Q: Near the end of the target chain, a phenylalanine juts from a helix into the binding site. The target is the toxin CcdB from Leclercia, and the binder is a 74-residue minibinder.

Target: MQFCVYRNKGKNKAYPYLLEVQSPLADDYLGAKLVIPLAKSDFFSSKIPERMFPLVVINGQQYRLITADIVAAPNELFGDKVADLRHQSDLIKGAIDFMFYGF

Starting binder: SARELLRRARELRRGLRPVREEVDMDAPEDEAVARAREVLRELGVDPGSVLFRNVVTAFWVDLGLYRAERRRQQ

Predicted complex (target, then binder):
């Protein structure tokens, strides 16, 4: 589901969660979905712009969207759904637009 | 489209590569970021450009991930 968060079943432990950003109206990748990985917010300086790398809360802990690492993730890497961030869809879309389209 | 976003993300990572190759990731954070800006200027990237801002900020994030990993291994 677009703007839902899933456990990352992949090997990179710095990225415990995957945020699905694949639009249901966009072109589909066979067997994969567009994701932004999440990493714990305390890895990063407070000087990093929140507009490009927004903060979200997952199960009581703060994470940053690692927007620059947006990728197509194979469906096999999606674990259990742990959060629904559809109420922050403008924040998430804004980060993508600002970083990749300059808006 | 997803294809366009992935293309733009690859372009950003391609611009980031020479910065990561030149900067000492074990240097103090402020020094590493300052060196990243210097490398971009040496490559002819306009300091006022969107590209410059995005590469510096993506590098800063990469530095945080690097330092977190090093700390975890202690």
């Amino acid at each position: 589901m677009q703007f839902c968060v899933y456990r990352n079943k992949g090997k990179n432990k710095a990225y415990p969660y995957l945020l699905e950003v694949q639009s249901p109206l966009a072109d589909d990748y066979l067997g994969a979905k567009l994701v932004i990985p999440l990493a714990k917010s305390d890895f990063f300086s407070s000087k990093i712009p929140e507009r490009m790398f927004p903060l979200v809360v997952i199960n009581g802990q703060q994470y940053r969207l690692i927007t620059a690492d947006i990728v197509a993730a194979p469906n096999e890497l999606f674990g259990d759904k742990v959060a629904d961030l559809r109420h922050q869809s403008d924040l998430i879309k804004g980060a993508i637009d600002f970083m990749f389209y300059g808006f | 489209s997803a294809r366009e976003l992935l293309r733009r993300a690859r372009e950003l990572r391609r611009g980031l590569r020479p910065v990561r190759e030149e900067v000492d990731m074990d240097a103090p954070e402020d020094e590493a970021v300052a060196r990243a800006r210097e490398v971009l200027r040496e490559l002819g990237v306009d300091p006022g450009s969107v590209l410059f801002r995005n590469v510096v900020t993506a590098f800063w994030v990469d530095l945080g991930l690097y330092r977190a990993e090093r700390r975890r291994q202690q």

How do they meet?

A: That phenylalanine, F100, faces binder helix 1, while helix 3 lies across a patch that includes the target's F44, M52 and F53. All structures and binding effects here are computed predictions that experiments would have to confirm. Each trial is compared with the template, the best design so far.

Q: What does L12I do in helix 1?

A: It scores below the template. Leucine rests against the target's A68 and M99, whereas isoleucine touches F100 instead. Branching next to the backbone may suit this spot less well.

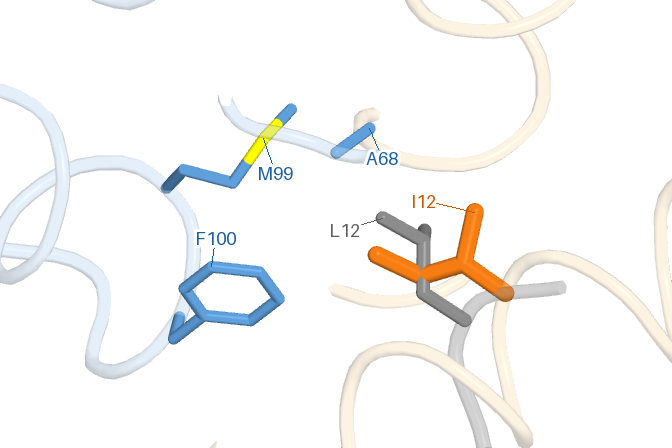
L12I beside target A68, M99 and F100, with the old side chain gray, the new one orange and target residues blue. Each close-up shows one of several predicted models, with close polar atoms joined by dashes; the text goes by what most predictions agree on, which may be fewer bonds.

Q: And R53M, in helix 3?

A: This scores above the template and is carried forward. Arginine touches the target's M52 and F98 and hydrogen bonds to the F98 backbone. Methionine keeps only the F98 packing, but binder N54 now packs against M52 and M99. An uncharged side chain plausibly suits this greasy patch well enough to offset the lost bond.

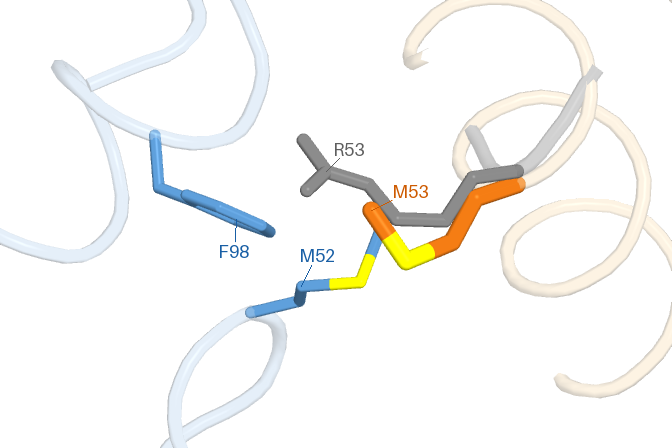
R53M with target M52 and F98.

Q: What about L12I with R53M in place?

A: It scores far below the template. Isoleucine retains the target's A68 and M99 this time, but contacts shift around it: binder A9 leaves F100 and N54 leaves M52, while others form. The altered shape may disturb how the helices sit.

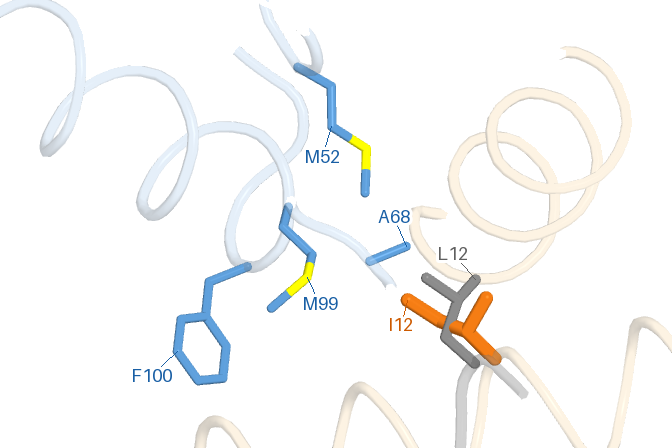
L12I with target M52, A68, M99 and F100.

Q: How does L6F fare in helix 1?

A: Far below the template. Leucine nestles among the target's Y29, L34 and V71. Phenylalanine loses Y29, and binder L5 and A9 lose I70 and F100 respectively, suggesting that the ring fits this hollow poorly.

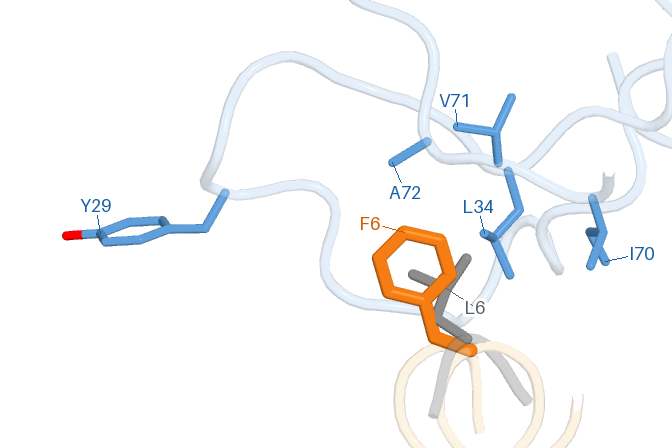
L6F among target Y29, L34, I70, V71 and A72.

Q: What happens with N54L in helix 3?

A: The design scores far below the template, and no reliable binding arrangement emerges. Asparagine packs against the target's M52 and M99 and hydrogen bonds to the M99 backbone. Leucine's side chain cannot make that bond, which may help position the helix.

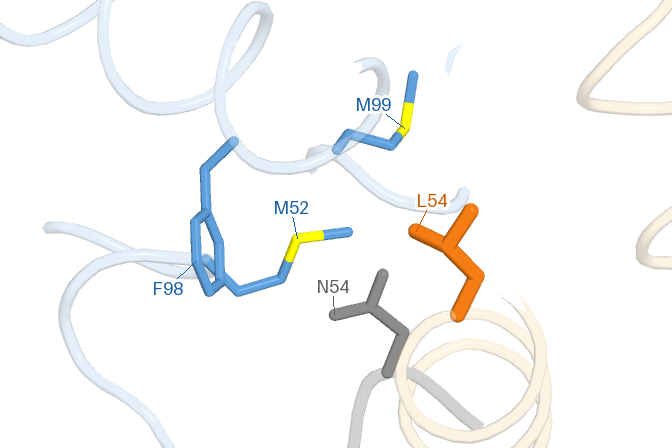
N54L near target M52, F98 and M99.

Q: And A58M, a turn further along?

A: That scores below the template. Alanine only grazes the target's F53 and A68. Methionine packs against that A68, but binder L12 loses its contact there, so the longer side chain may simply displace a neighbor.

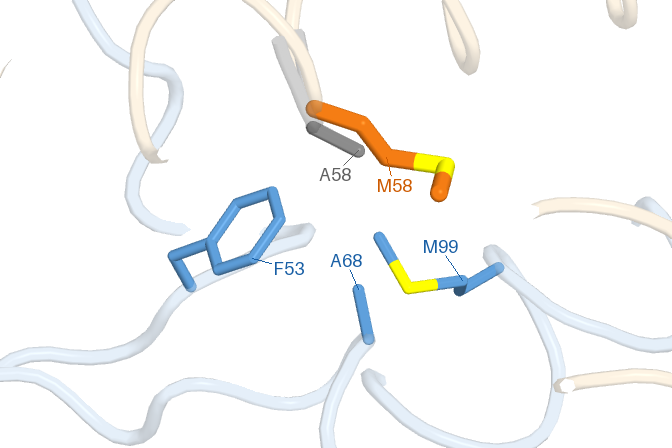
A58M with target F53, A68 and M99.

Q: Where does L5A in helix 1 land?

A: Far below the template. Leucine contacts the target's I70, I96, F100 and Y101, while alanine merely brushes I70, I96 and M99. Binder A9 also loses F100. The swap probably leaves a hydrophobic pocket unfilled.

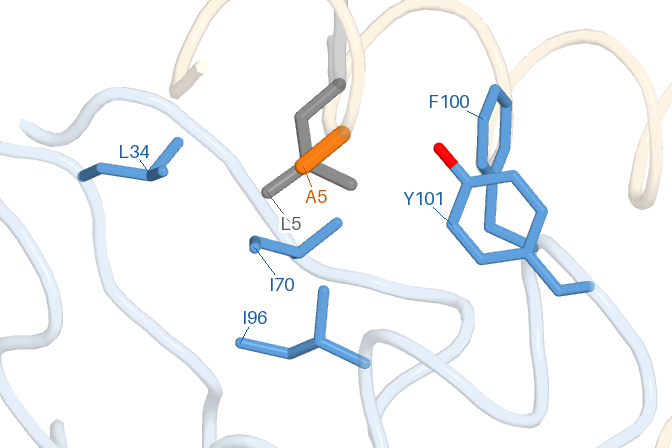
L5A among target L34, I70, I96, F100 and Y101.

Q: What about reversing the charge next door with E4K?

A: It scores far below the template. Glutamate just skims the target's Y101. Lysine packs against F100, and a salt bridge appears between binder D30 and target K47. These gains do not explain the drop.

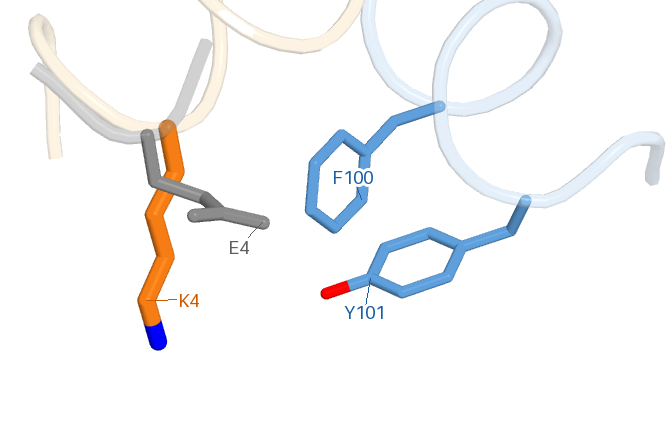
E4K beside target F100 and Y101.

Q: How does T57L do in helix 3?

A: This one scores below the template. Leucine meets the same target residues as threonine: P49, M52 and F53. Some contacts form elsewhere, but binder R8 loses its hydrogen bond to the F100 backbone and A9 loses F100 too. The extra bulk may nudge the binder out of position.

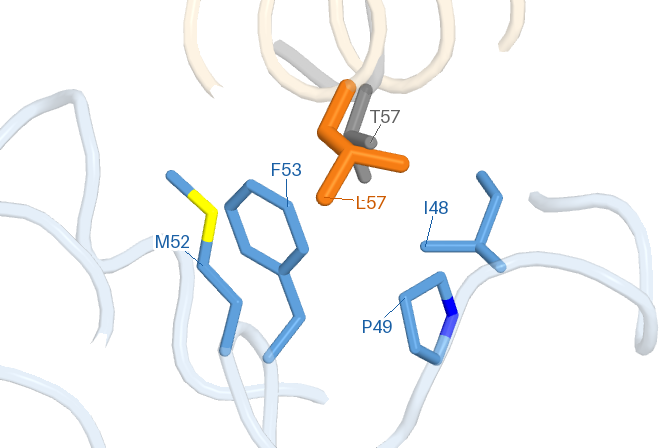
T57L with target I48, P49, M52 and F53.

Q: And N54M?

A: It scores below the template. Methionine preserves the packing against the target's M52 and M99 but lacks the backbone hydrogen bond, and binder L5 loses I70. Both hydrophobic replacements thus point to the value of that bond, though flexible methionine seems easier to accommodate than leucine.

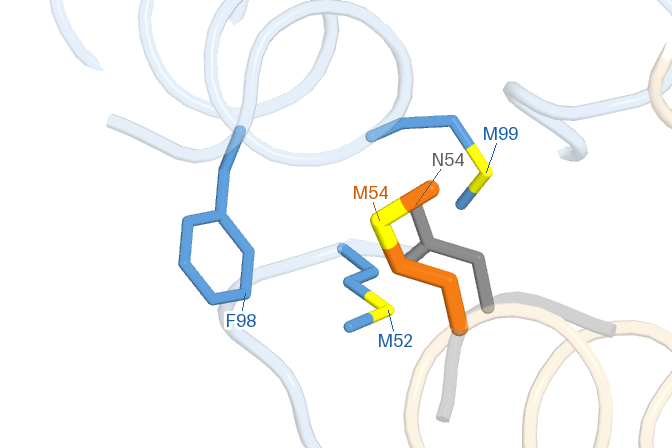
N54M near target M52, F98 and M99.

Q: What comes of L65A, further down helix 3?

A: It scores far below the template, with no dependable model of the complex. Leucine lies against the target's Y15 and F44, and alanine is probably too short to reach those rings.

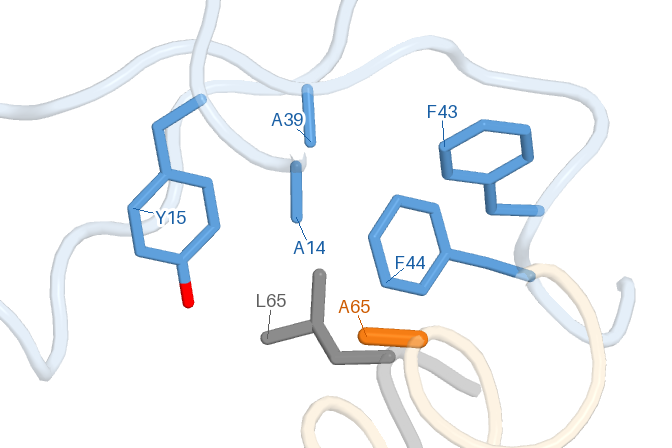
L65A with target A14, Y15, A39, F43 and F44.

Q: How about R13Y in helix 1?

A: The variant scores far below the template and cannot be placed confidently. Arginine only lightly touches the target's A68, D69 and I70 in this template, but it forms a salt bridge with D69 in the starting design. Losing the positive charge near that acid may matter, as may adding a rigid ring.

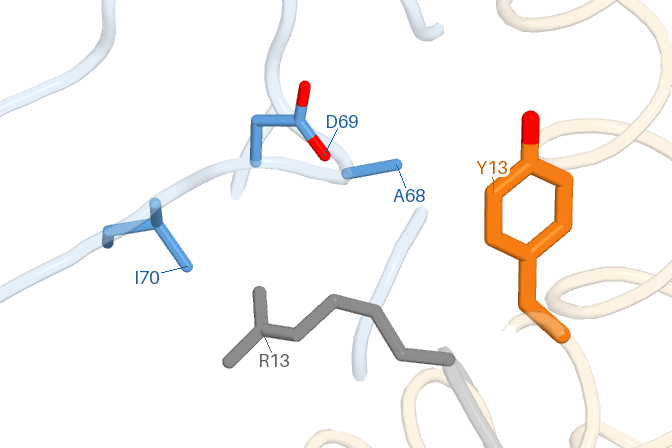
R13Y beside target A68, D69 and I70.

Q: What does L6R give?

A: A design that scores far below the template, with an uncertain position on the target. Arginine would bring a charge into leucine's hollow among the target's Y29, L34 and V71. Together with L6F, this suggests that the site prefers a medium-sized aliphatic side chain.

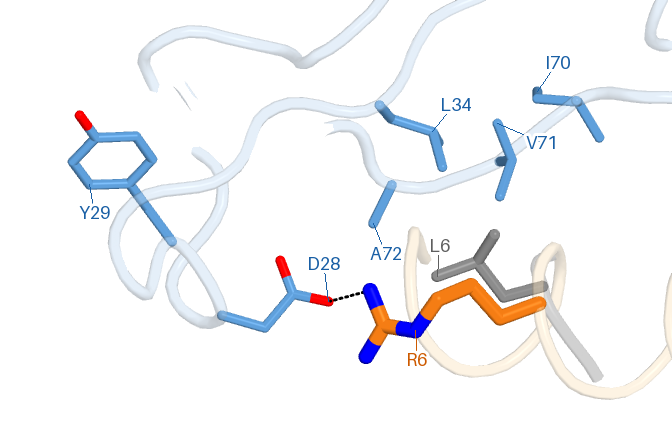
L6R among target D28, Y29, L34, I70, V71 and A72.

Q: And R8Y, also in helix 1?

A: It scores far below the template. Arginine hydrogen bonds to the target's F100 backbone and packs against F100 and Y101. Tyrosine bonds to the M99 backbone instead and packs against M99 and F100. Despite gains elsewhere, binder A9, L12 and N54 lose packing. Arginine's charge and reach may better suit the exposed carbonyls at the end of this target helix.

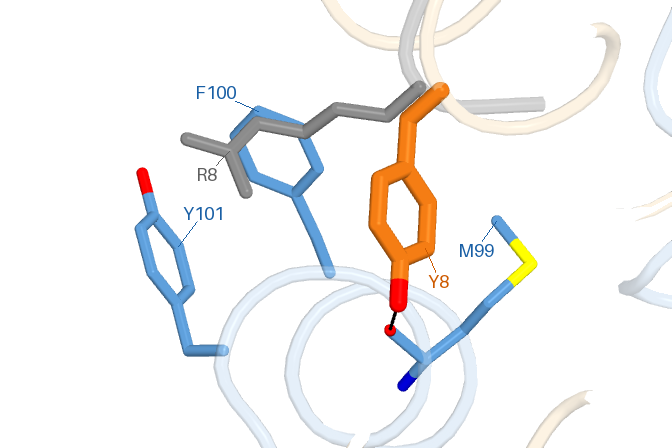
R8Y with target M99, F100 and Y101.

Q: What is the result of T57D?

A: It scores above the template and replaces it, giving R53M+T57D. Aspartate keeps threonine's contacts with the target's P49, M52 and F53. Binder R8 adds a hydrogen bond to the M99 backbone, E29 adds one to S45, and E4 gains F100, while some helix 1 packing is lost. Similar shifts occur in lower-scoring variants, so the contacts leave the gain unexplained. The contrast with leucine hints that a compact polar residue fits here.

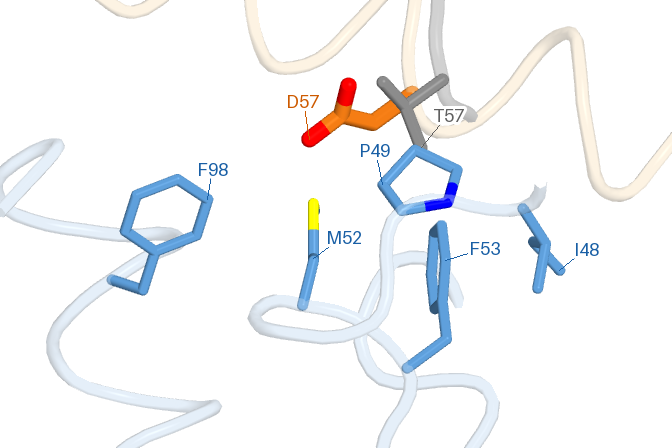
T57D with target I48, P49, M52, F53 and F98.

Q: How does L12Y compare?

A: It scores far below the template. Leucine now touches only the target's A68. Tyrosine adds M99, but binder R8 loses its hydrogen bond to the M99 backbone. As with isoleucine, a different shape seems to unsettle the neighbors.

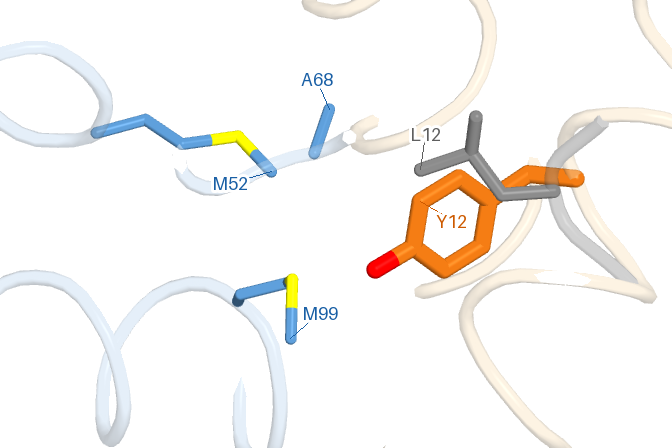
L12Y near target M52, A68 and M99.

Q: What about W60Y in helix 3?

A: That scores below the template. Tryptophan spreads across the target's S45, K47, I48 and P49. Tyrosine keeps all but S45, so the smaller ring probably covers this loop less fully.

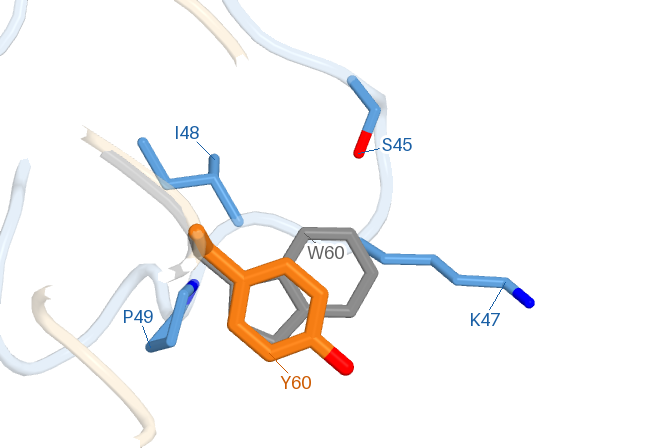
W60Y against target S45, K47, I48 and P49.

Q: And L65S?

A: It scores far below the template, and the prediction settles on no trustworthy complex. Leucine here contacts the target's Y15, F43 and F44. Serine, like alanine, presumably offers too little hydrophobic surface for this aromatic cluster.

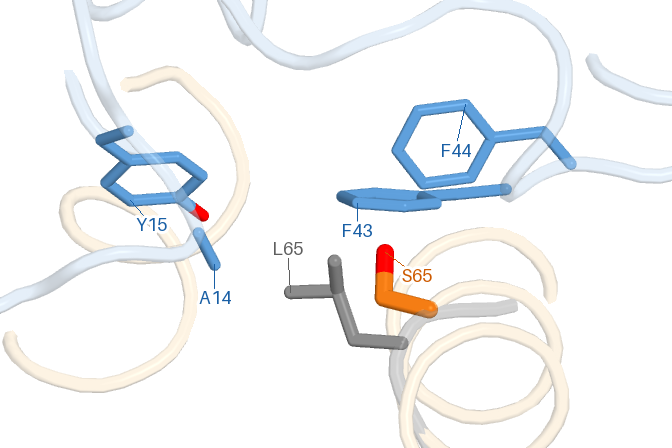
L65S, laid onto the earlier design's pose, with target A14, Y15, F43 and F44.

Q: How does V61M turn out, a turn back along that helix?

A: Far below the template. Valine sits against the target's F44, F53 and I66, and methionine adds I48. Binder A9 and N54 gain packing, but E4 loses F100, M53 loses G102, and R8 loses its bond to the M99 backbone. The longer side chain may overfill the pocket and shift the binder.

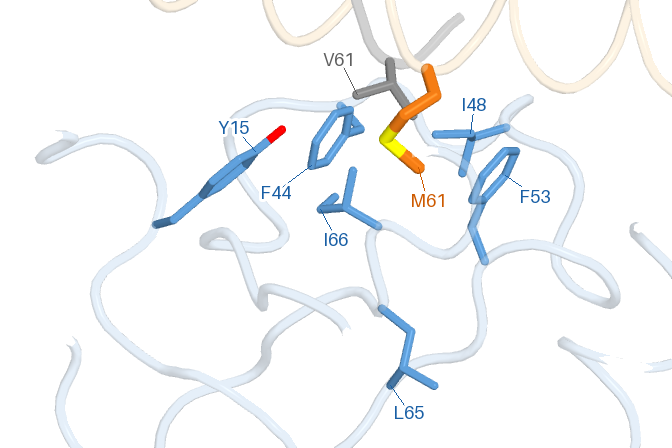
V61M with target Y15, F44, I48, F53 and I66, and position 65 nearby.

Q: Which design is best overall?

A: R53M+T57D, which scores far above the starting design and has a confidently predicted interface.

Final binder: SARELLRRARELRRGLRPVREEVDMDAPEDEAVARAREVLRELGVDPGSVLFMNVVDAFWVDLGLYRAERRRQQ

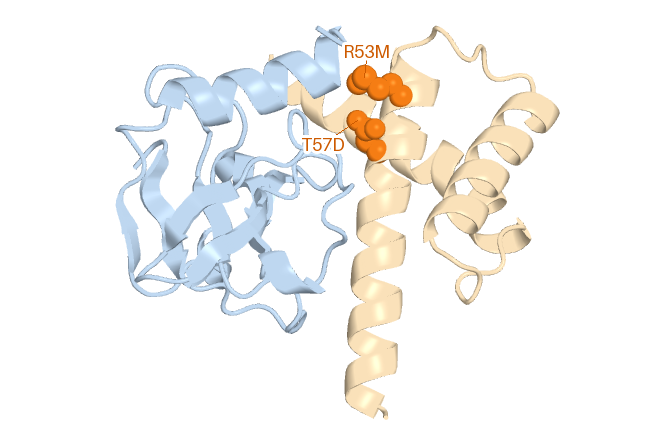
The final complex, with the target pale blue, the binder pale orange and the side chains that differ from the start as orange spheres.

Q: So what does this target want from a binder?

A: The predictions favor hydrophobic side chains of closely matched size. In helix 1, that means L5 against the target's I96 and F100, L6 among Y29, L34 and V71, and L12 beside A68. In helix 3, it means uncharged M53 at the target's F98, broad W60 over the S45 to P49 loop, compact V61 against F44, F53 and I66, and L65 in the aromatic cluster.

They also favor well-placed polar groups: binder R8 and N54 bonding to the backbone around the target's M99 and F100, R13 near D69, and a short aspartate at binder position 57. Binder E4 and the small A58 are best retained.

The swaps to avoid are those that shrink L5, W60 or L65, enlarge L6, L12, A58 or V61, put isoleucine at 12 or leucine at 57, or remove those polar partners. Extra contact at one position often comes with losses at another, so the predictions favor overall fit over added bulk.